The target is the sce7725 family protein from Prevotella corporis, and the binder is a 92-residue minibinder.

Target sequence: MYYPLLRGRQFELLALRGLSDDARYRQFVIPIIEPVRLDLKSLQLANDKFAECDCHSYLIVNPSVGEIADDDSPQLISDFLHNPAEKGLAFRPAFLCDEWLLENKGQLKSFNNALLVCMNVNSTSKCKFT

Starting binder: MIIIAYYGGDAGNMSEEEIEFIGNILAELFKSTKSKKMKFVIFIMMMELAKYYAKMKGMSEKEAEKIVIKKLKISEEEYKELMKEYEEYLKQ

Every structure and every change in binding described here was computed by a model; nothing was tested in the lab.

## Design 1: positions 29 and 31

Two swaps were made in the binder's first helix: leucine 29 to tryptophan and lysine 31 to asparagine. Leu29 had rested against the target's Asp22, while Lys31 had no lasting contact. Against the target, this form was predicted to perform better than the starting design, and it became the best design so far. Trp29 reached the target's Leu19, Asp22, Arg24, Tyr25 and Val29, and hydrogen-bonded to Asp22. Asn31 still touched nothing. The gain may come from the larger aromatic side chain covering more of the target, though the two swaps were not separated.

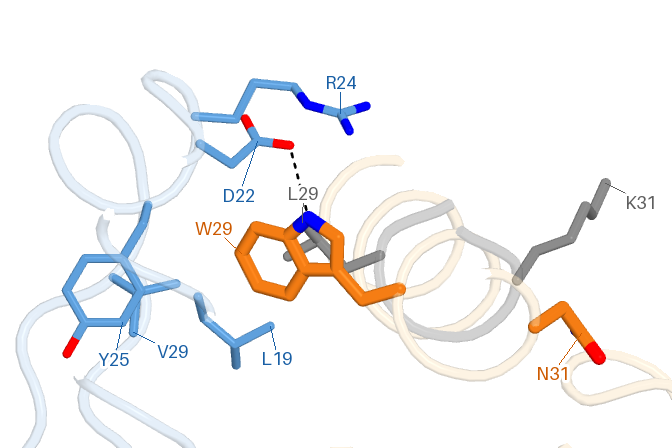
Leucine 29 to tryptophan, with lysine 31 to asparagine: old side chains gray, new ones orange, and the target's Leu19, Asp22, Arg24, Tyr25 and Val29 blue. Each close-up shows one of several predicted models, with close polar atoms joined by dashes; the text goes by what most predictions agree on, which may be fewer bonds.

## Design 2: positions 28 and 49

Next came glutamate 28 to aspartate in helix 1 and leucine 49 to phenylalanine in helix 2. Glu28 formed a salt bridge with the target's Arg24. Leu49 lay against the target's Tyr2, and its backbone hydrogen-bonded there too. This variant was predicted to bind the target far less tightly than the best design so far, which stayed in place. Yet Asp28 kept the salt bridge and Phe49 kept both contacts with Tyr2. The binder's Ile42 did lose its hold on the target's Leu19, but the contacts don't really explain so large a drop.

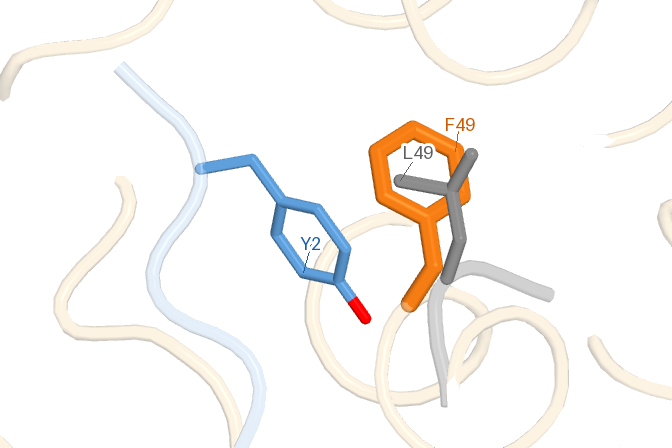
Leucine 49 to phenylalanine, beside the target's Tyr2.

## Design 3: positions 7, 42 and 45

This design combined tyrosine 7 to glutamine in the first strand with isoleucine 42 to methionine and methionine 45 to phenylalanine in helix 2. Tyr7 had touched the target's Leu5 and Met119, Ile42 its Leu19, and Met45 its Pro4 and Leu6, with a backbone hydrogen bond to Tyr2. The model labeled the variant affinity-lowering, so the best design was unchanged. Phe45 gained contacts with the target's Tyr2 and Leu16, but Met42 only grazed Leu19, and the binder's Ile25 and Met38 each lost a contact. A bulky ring at 45 may have crowded its neighbors, though any of the three swaps could be to blame.

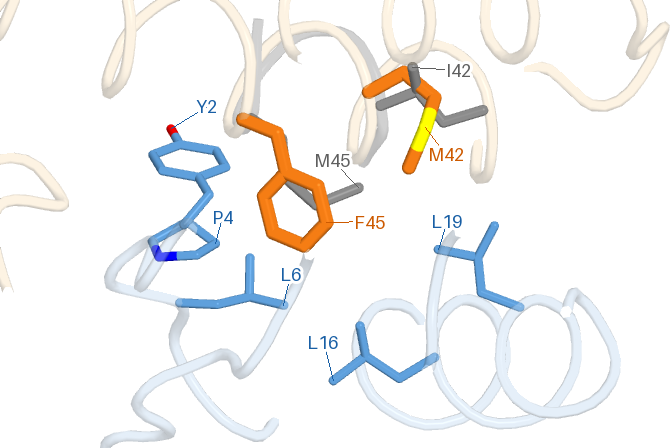
Methionine 45 to phenylalanine and isoleucine 42 to methionine, near the target's Tyr2, Pro4, Leu6, Leu16 and Leu19.

## Design 4: positions 5 and 92

Here the swaps were alanine 5 to glutamine in strand 1 and glutamine 92 to methionine at the chain's end. Ala5 touched the target's Leu115 and paired through its backbone with Leu116 and Cys118. Gln92 made only light contact with Arg7, Arg9 and Val65. The predicted binding outcome, with the best design so far as the comparison, was a wash, and that design was kept. Gln5 lost the steady backbone pairing, while Met92 settled against Arg9 and gained a backbone hydrogen bond to Arg7. Gains at one end may have offset losses at the other.

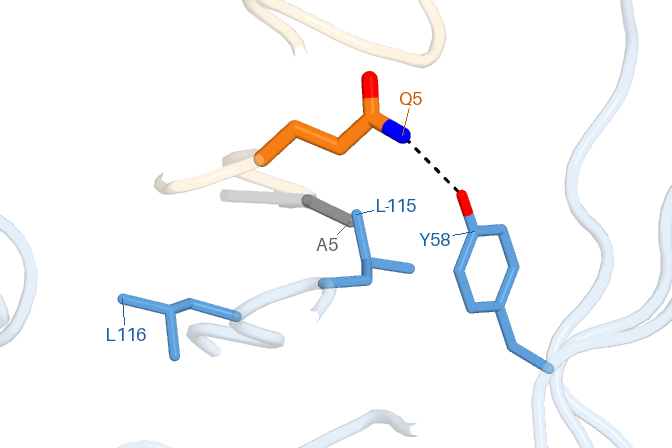
Alanine 5 to glutamine, with the old binder laid onto the new pose, near the target's Tyr58, Leu115 and Leu116.

## Design 5: positions 45 and 48

Two neighbors in helix 2 changed: methionine 45 to glutamate and glutamate 48 to phenylalanine. Met45 sat against the target's Pro4 and Leu6, and the side chain of Glu48 hydrogen-bonded to the backbone of Leu5. Computed against the best design so far, the outcome was strongly negative for binding, and the swaps were dropped. The binder shifted on the target. Glu45 still met Pro4 and Leu6 and added a hydrogen bond to Tyr25, while Phe48 touched Tyr2, Pro4 and Leu5. A likely cost is the negative charge placed among greasy side chains.

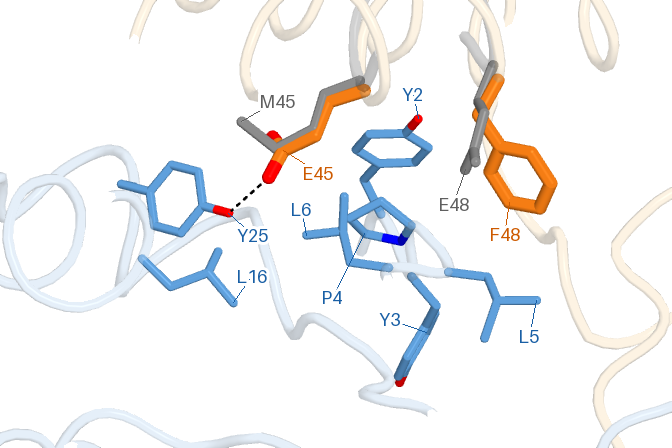
Methionine 45 to glutamate and glutamate 48 to phenylalanine, around the target's Tyr2, Tyr3, Pro4, Leu5, Leu6, Leu16 and Tyr25.

## Design 6: positions 5 and 92

The same two positions as in design 4 took different residues: alanine 5 to methionine and glutamine 92 to aspartate. As before, Ala5 supplied backbone pairing and a contact with Leu115, and Gln92 touched the target only lightly. The model's output was essentially unaltered binding, and the best design stayed. Met5 kept the pairing and added the target's Tyr3, and Asp92 formed a salt bridge with Arg9. The new salt bridge may have been offset by the cost of pulling charged groups out of water.

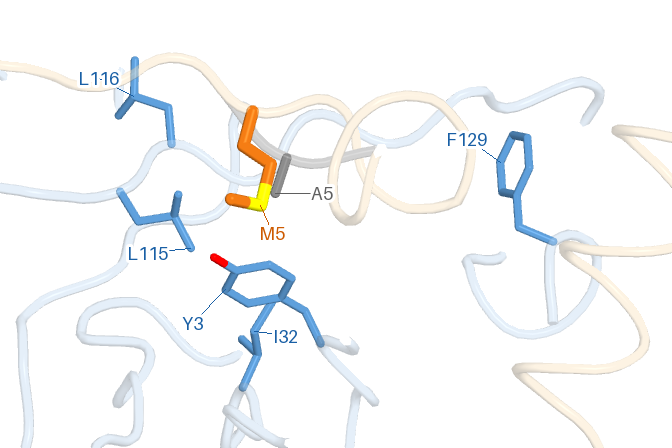
Alanine 5 to methionine, near the target's Tyr3, Ile32, Leu115, Leu116 and Phe129.

## Design 7: positions 7 and 25

Tyrosine 7 to glutamine was paired with isoleucine 25 to valine in helix 1. Tyr7 touched the target's Leu5 and Met119; Ile25 touched Arg24 and Phe28. Against the target, this form was predicted to perform on a par with the best design so far, which was kept. Gln7 and the smaller Val25 both made only slight contact, and Trp29 let go of Arg24. The binder's Met45 picked up Tyr2, which may have made up for some of this.

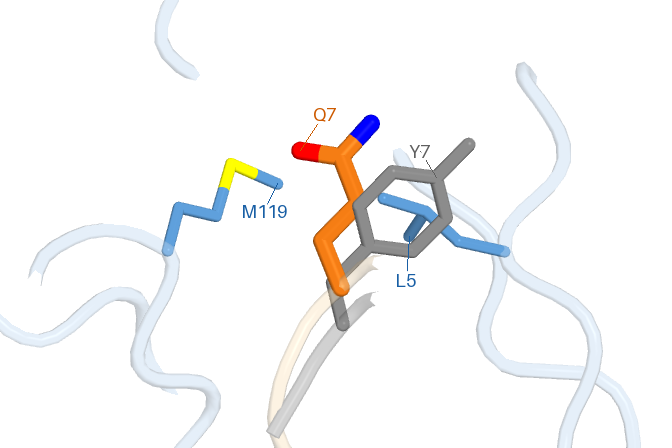
Tyrosine 7 to glutamine, near the target's Leu5 and Met119.

## Design 8: positions 5, 7 and 49

Three swaps came together: alanine 5 to glycine, tyrosine 7 to phenylalanine and leucine 49 to arginine. Their old contacts were those already described: Leu115 and backbone pairing for Ala5, Leu5 and Met119 for Tyr7, and Tyr2 for Leu49. The variant was predicted to bind the target less tightly than the best design so far, so it was set aside. Gly5 had no steady contact, Phe7 only brushed Val121, and Arg49 still lay against Tyr2 but without the backbone hydrogen bond. Glycine, small and flexible, may have loosened the strand's edge, but the three swaps can't be told apart.

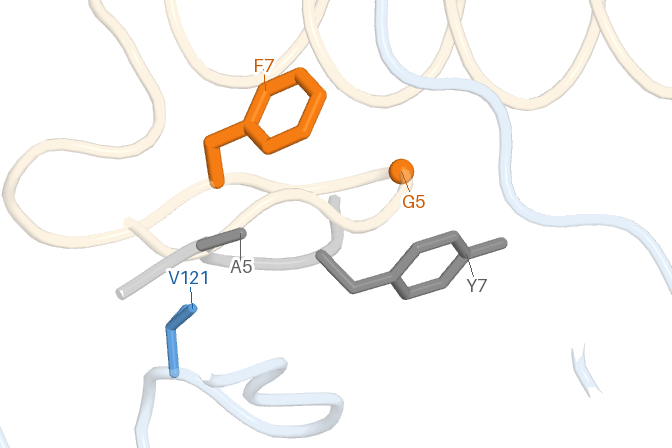
Tyrosine 7 to phenylalanine and alanine 5 to glycine, with the old binder laid onto the new pose, near the target's Val121.

## Design 9: positions 3, 5 and 29

Strand 1 received isoleucine 3 to lysine and alanine 5 to valine, and helix 1 received tryptophan 29 to isoleucine. Ile3 touched the target's Leu115 and paired through its backbone with Ala114 and Leu116. Ala5 and Trp29 had the contacts given earlier. The model labeled this variant affinity-enhancing, and it became the best design so far. Lys3 and Val5 kept the backbone pairing, and Val5 still touched Leu115. Ile29 held only Leu19 and Asp22, fewer than tryptophan had. Elsewhere, Tyr7 gained a side-chain hydrogen bond to the backbone of Tyr3, and Leu26 met Tyr2. Valine's larger greasy surface may have helped the strand, but no single swap can take the credit.

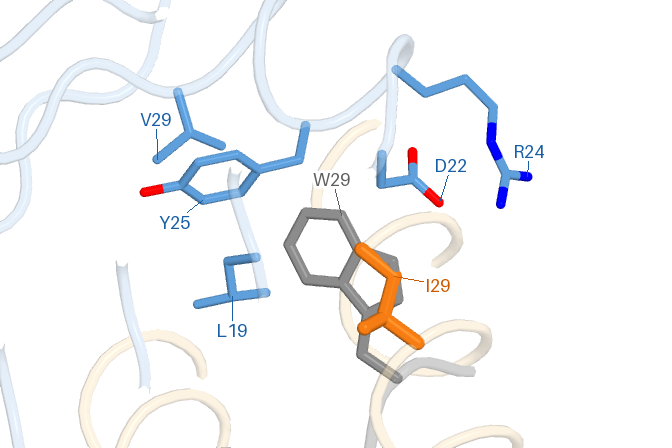
Tryptophan 29 to isoleucine, near the target's Leu19, Asp22, Arg24, Tyr25 and Val29.

## Design 10: positions 14, 45 and 49

The swaps were methionine 14 to glutamate in a loop, and methionine 45 to asparagine and leucine 49 to phenylalanine in helix 2. Met14 touched the target's Met1 and Tyr2, Met45 its Pro4 and Tyr25, and Leu49 its Tyr2. The predicted binding outcome, with the best design so far as the comparison, was a heavy loss, and that design remained. The model could no longer place the binder on the target with any confidence, so there are no new contacts to read. Two greasy residues had become polar or charged, which may have weakened the grip.

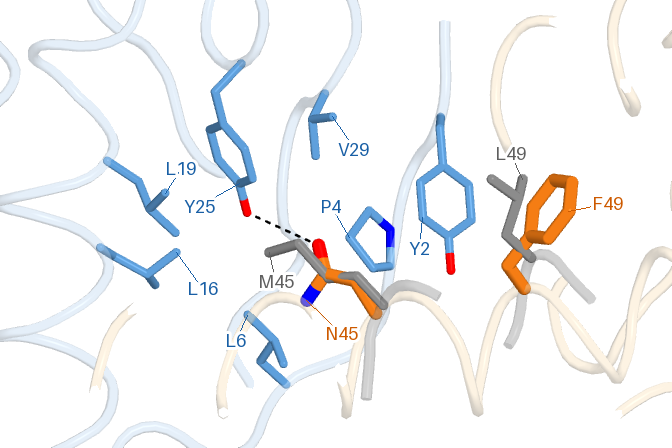
Methionine 45 to asparagine and leucine 49 to phenylalanine, near the target's Tyr2, Pro4, Leu6, Leu16, Leu19, Tyr25 and Val29.

## Design 11: positions 1 and 5

Methionine 1 to glutamine was joined by valine 5 to tyrosine. Met1 had a backbone pairing with the target's Asn112; Val5 touched Leu115 and paired with Leu116 and Cys118. Computed against the best design so far, the outcome was flat for binding, and nothing was carried forward. Gln1 lost its pairing, while Tyr5 kept its own and spread onto Tyr3 and Ile32. The larger ring's extra contact may have balanced the losses nearby.

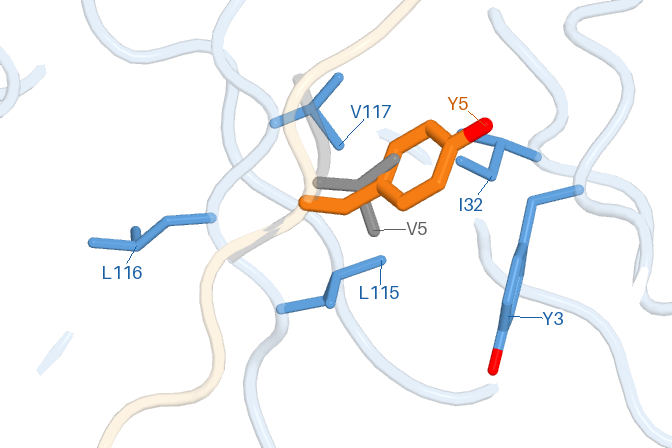
Valine 5 to tyrosine, near the target's Tyr3, Ile32, Leu115, Leu116 and Val117.

## Design 12: positions 7, 11 and 37

This design carried tyrosine 7 to lysine, alanine 11 to proline and lysine 37 to isoleucine. Tyr7 was now well engaged, touching the target's Leu5, Ile32, Val117 and Met119, with backbone pairing to Cys118 and Asn120. Ala11 touched nothing, and Lys37 lay on Phe11 and Leu14. The model's output was roughly unaltered binding, and the best design stayed. Lys7 kept only Met119 and the pairing with Cys118, Pro11 touched nothing, and Ile37 kept Leu14. The contacts lost at position 7 don't show up in the prediction, for reasons the structure leaves open.

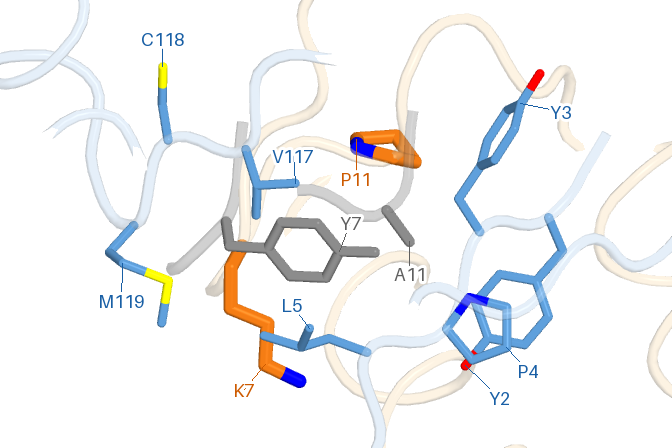
Tyrosine 7 to lysine and alanine 11 to proline, near the target's Tyr2, Tyr3, Pro4, Leu5, Val117, Cys118 and Met119.

## Design 13: positions 5 and 37

Valine 5 to phenylalanine was combined with lysine 37 to phenylalanine. Val5 offered Leu115 contact and backbone pairing; Lys37 touched Phe11 and Leu14. Against the target, this form was predicted to perform on a par with the best design so far, which was retained. Phe5 kept the pairing and added Tyr3 and Ile32, and Phe37 held the same two residues as lysine had. Meanwhile Met1 and Lys3 each lost a backbone hydrogen bond, which may have canceled the benefit of the larger ring at 5.

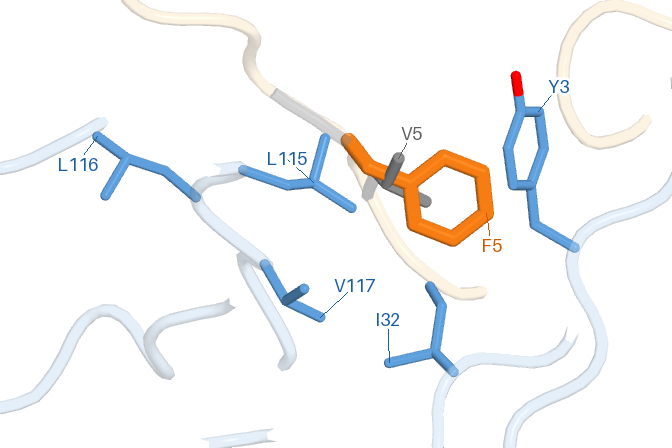
Valine 5 to phenylalanine, near the target's Tyr3, Ile32, Leu115, Leu116 and Val117.

## Design 14: positions 2 and 48

The swaps were isoleucine 2 to leucine and glutamate 48 to phenylalanine. Ile2 touched the target's Leu108 and Leu116, while Glu48 only skimmed Tyr2. The variant was predicted to bind the target about as well as the best design so far, and that design was kept. Leu2 added Ala114, and Phe48 made light contact with Tyr2, Leu5 and Leu6. Leucine and isoleucine are alike in size and greasiness, which fits the small effect.

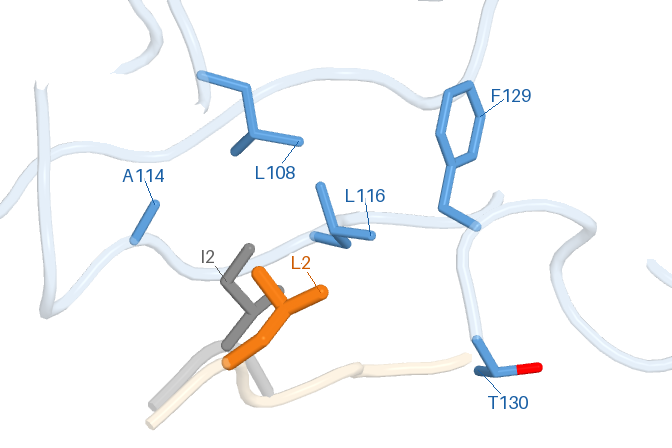
Isoleucine 2 to leucine, near the target's Leu108, Ala114, Leu116, Phe129 and Thr130.

## Design 15: positions 29 and 89

Isoleucine 29 to valine was made alongside tyrosine 89 to arginine in the last helix. Ile29 touched the target's Leu19 and Asp22. Tyr89 lay against Arg7, Phe11 and Glu12, and its side chain hydrogen-bonded to Glu12 and to the backbone of Arg7. The model labeled the variant affinity-lowering, and the best design was unchanged. Val29 barely met its old partners. Arg89 formed a salt bridge with Glu12 and a hydrogen bond to the backbone of Leu5, but gave up its contact with Phe11. Losing tyrosine's aromatic surface may have cost more than the new charge pair returned, though the shorter Val29 may share the blame.

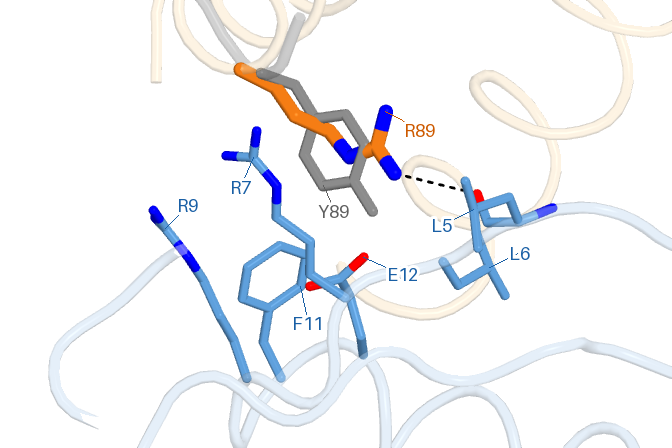
Tyrosine 89 to arginine, near the target's Leu5, Leu6, Arg7, Arg9, Phe11 and Glu12.

## Design 16: positions 1, 23 and 38

Three swaps were made: methionine 1 to aspartate, glycine 23 to alanine in helix 1 and methionine 38 to isoleucine in helix 2. Met1 paired with the target's Asn112, Gly23 touched nothing, and Met38 sat on Ala15, Gly18 and Leu19. The predicted binding outcome, with the best design so far as the comparison, was a wash, and that design stayed. Asp1 lost its pairing and Ala23 remained idle, but Ile38 held all three of methionine's partners. Both side chains at 38 are greasy and of similar bulk, which may be why they interchange.

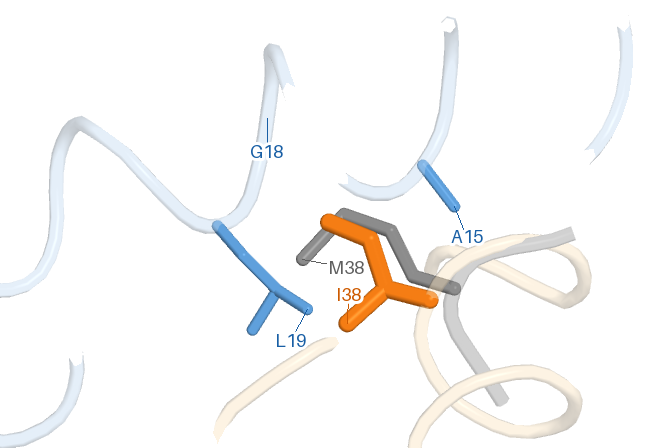
Methionine 38 to isoleucine, near the target's Ala15, Gly18 and Leu19.

## Design 17: positions 4, 11 and 22

The swaps were isoleucine 4 to methionine, alanine 11 to valine and isoleucine 22 to glutamine. Ile4 touched the target's Leu116, Ala11 nothing, and Ile22 both Tyr2 and Phe28. Computed against the best design so far, the outcome was flat for binding, and the swaps were not kept. Met4 only grazed Cys118, Val11 reached Tyr3, and Gln22 stayed on Tyr2 while its side chain hydrogen-bonded to the backbone of Phe28. That new hydrogen bond may have paid for the greasy contact lost at 22.

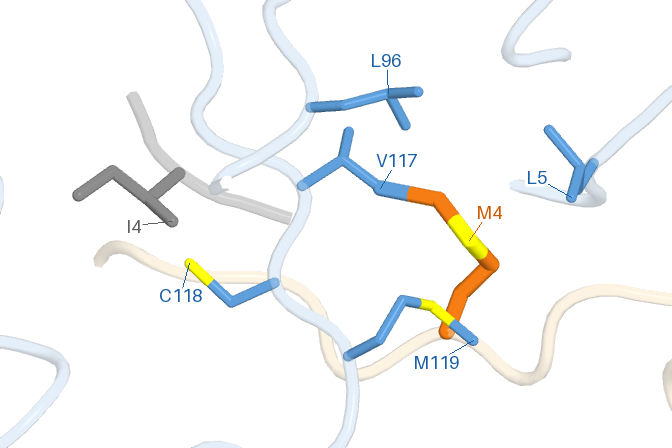
Isoleucine 4 to methionine, with the old binder laid onto the new pose, near the target's Leu5, Leu96, Val117, Cys118 and Met119.

## What this target wants from a binder

The best design overall was design 9, predicted to bind better than the starting design. It differs from the start by Lys3, Val5, Ile29 and Asn31.

Final binder: MIKIVYYGGDAGNMSEEEIEFIGNILAEIFNSTKSKKMKFVIFIMMMELAKYYAKMKGMSEKEAEKIVIKKLKISEEEYKELMKEYEEYLKQ

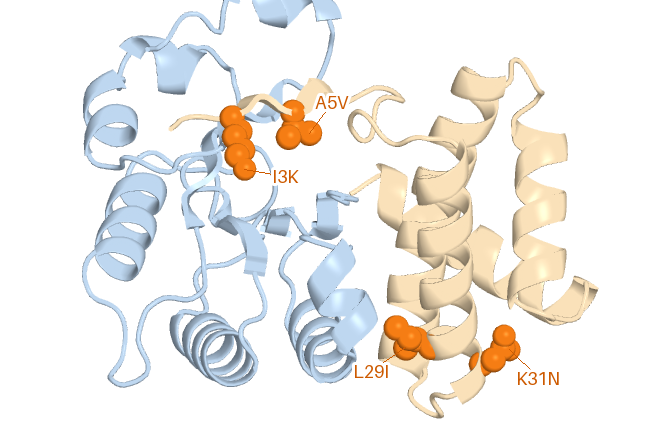
The whole final complex, with the target pale blue, the binder pale orange and the side chains that differ from the start shown as orange spheres.

The predictions favor a binder that does two things: pairs a strand with the target's 114 to 120 stretch, and lays greasy helices over Tyr2, Pro4, Phe11, Leu19 and Phe28.

In the strand, position 5 accepted valine, tyrosine and phenylalanine about equally; glycine appeared only in a weaker design. Position 7 was tolerant, with glutamine or lysine costing little in some combinations.

Helix 2 was stricter. Position 45 is best left as methionine: glutamate, asparagine and phenylalanine all appeared in weaker designs. Glutamate is the most suspect, since its partner swap, Phe48, did no harm in a later design. Position 49 is best kept as leucine, since phenylalanine and arginine fared poorly, though always in company. Position 38 wants a greasy side chain, either methionine or isoleucine, while 37 accepted lysine, isoleucine or phenylalanine.

In helix 1, a sizable greasy residue suits position 29, and glutamate 28 is worth keeping opposite the target's Arg24. Tyrosine at 89 also looks worth keeping. Above all, the predictions advise against putting charge or strong polarity into the greasy patch around position 45. Because swaps were always made in groups, each of these lessons is a lead to test, not a settled rule.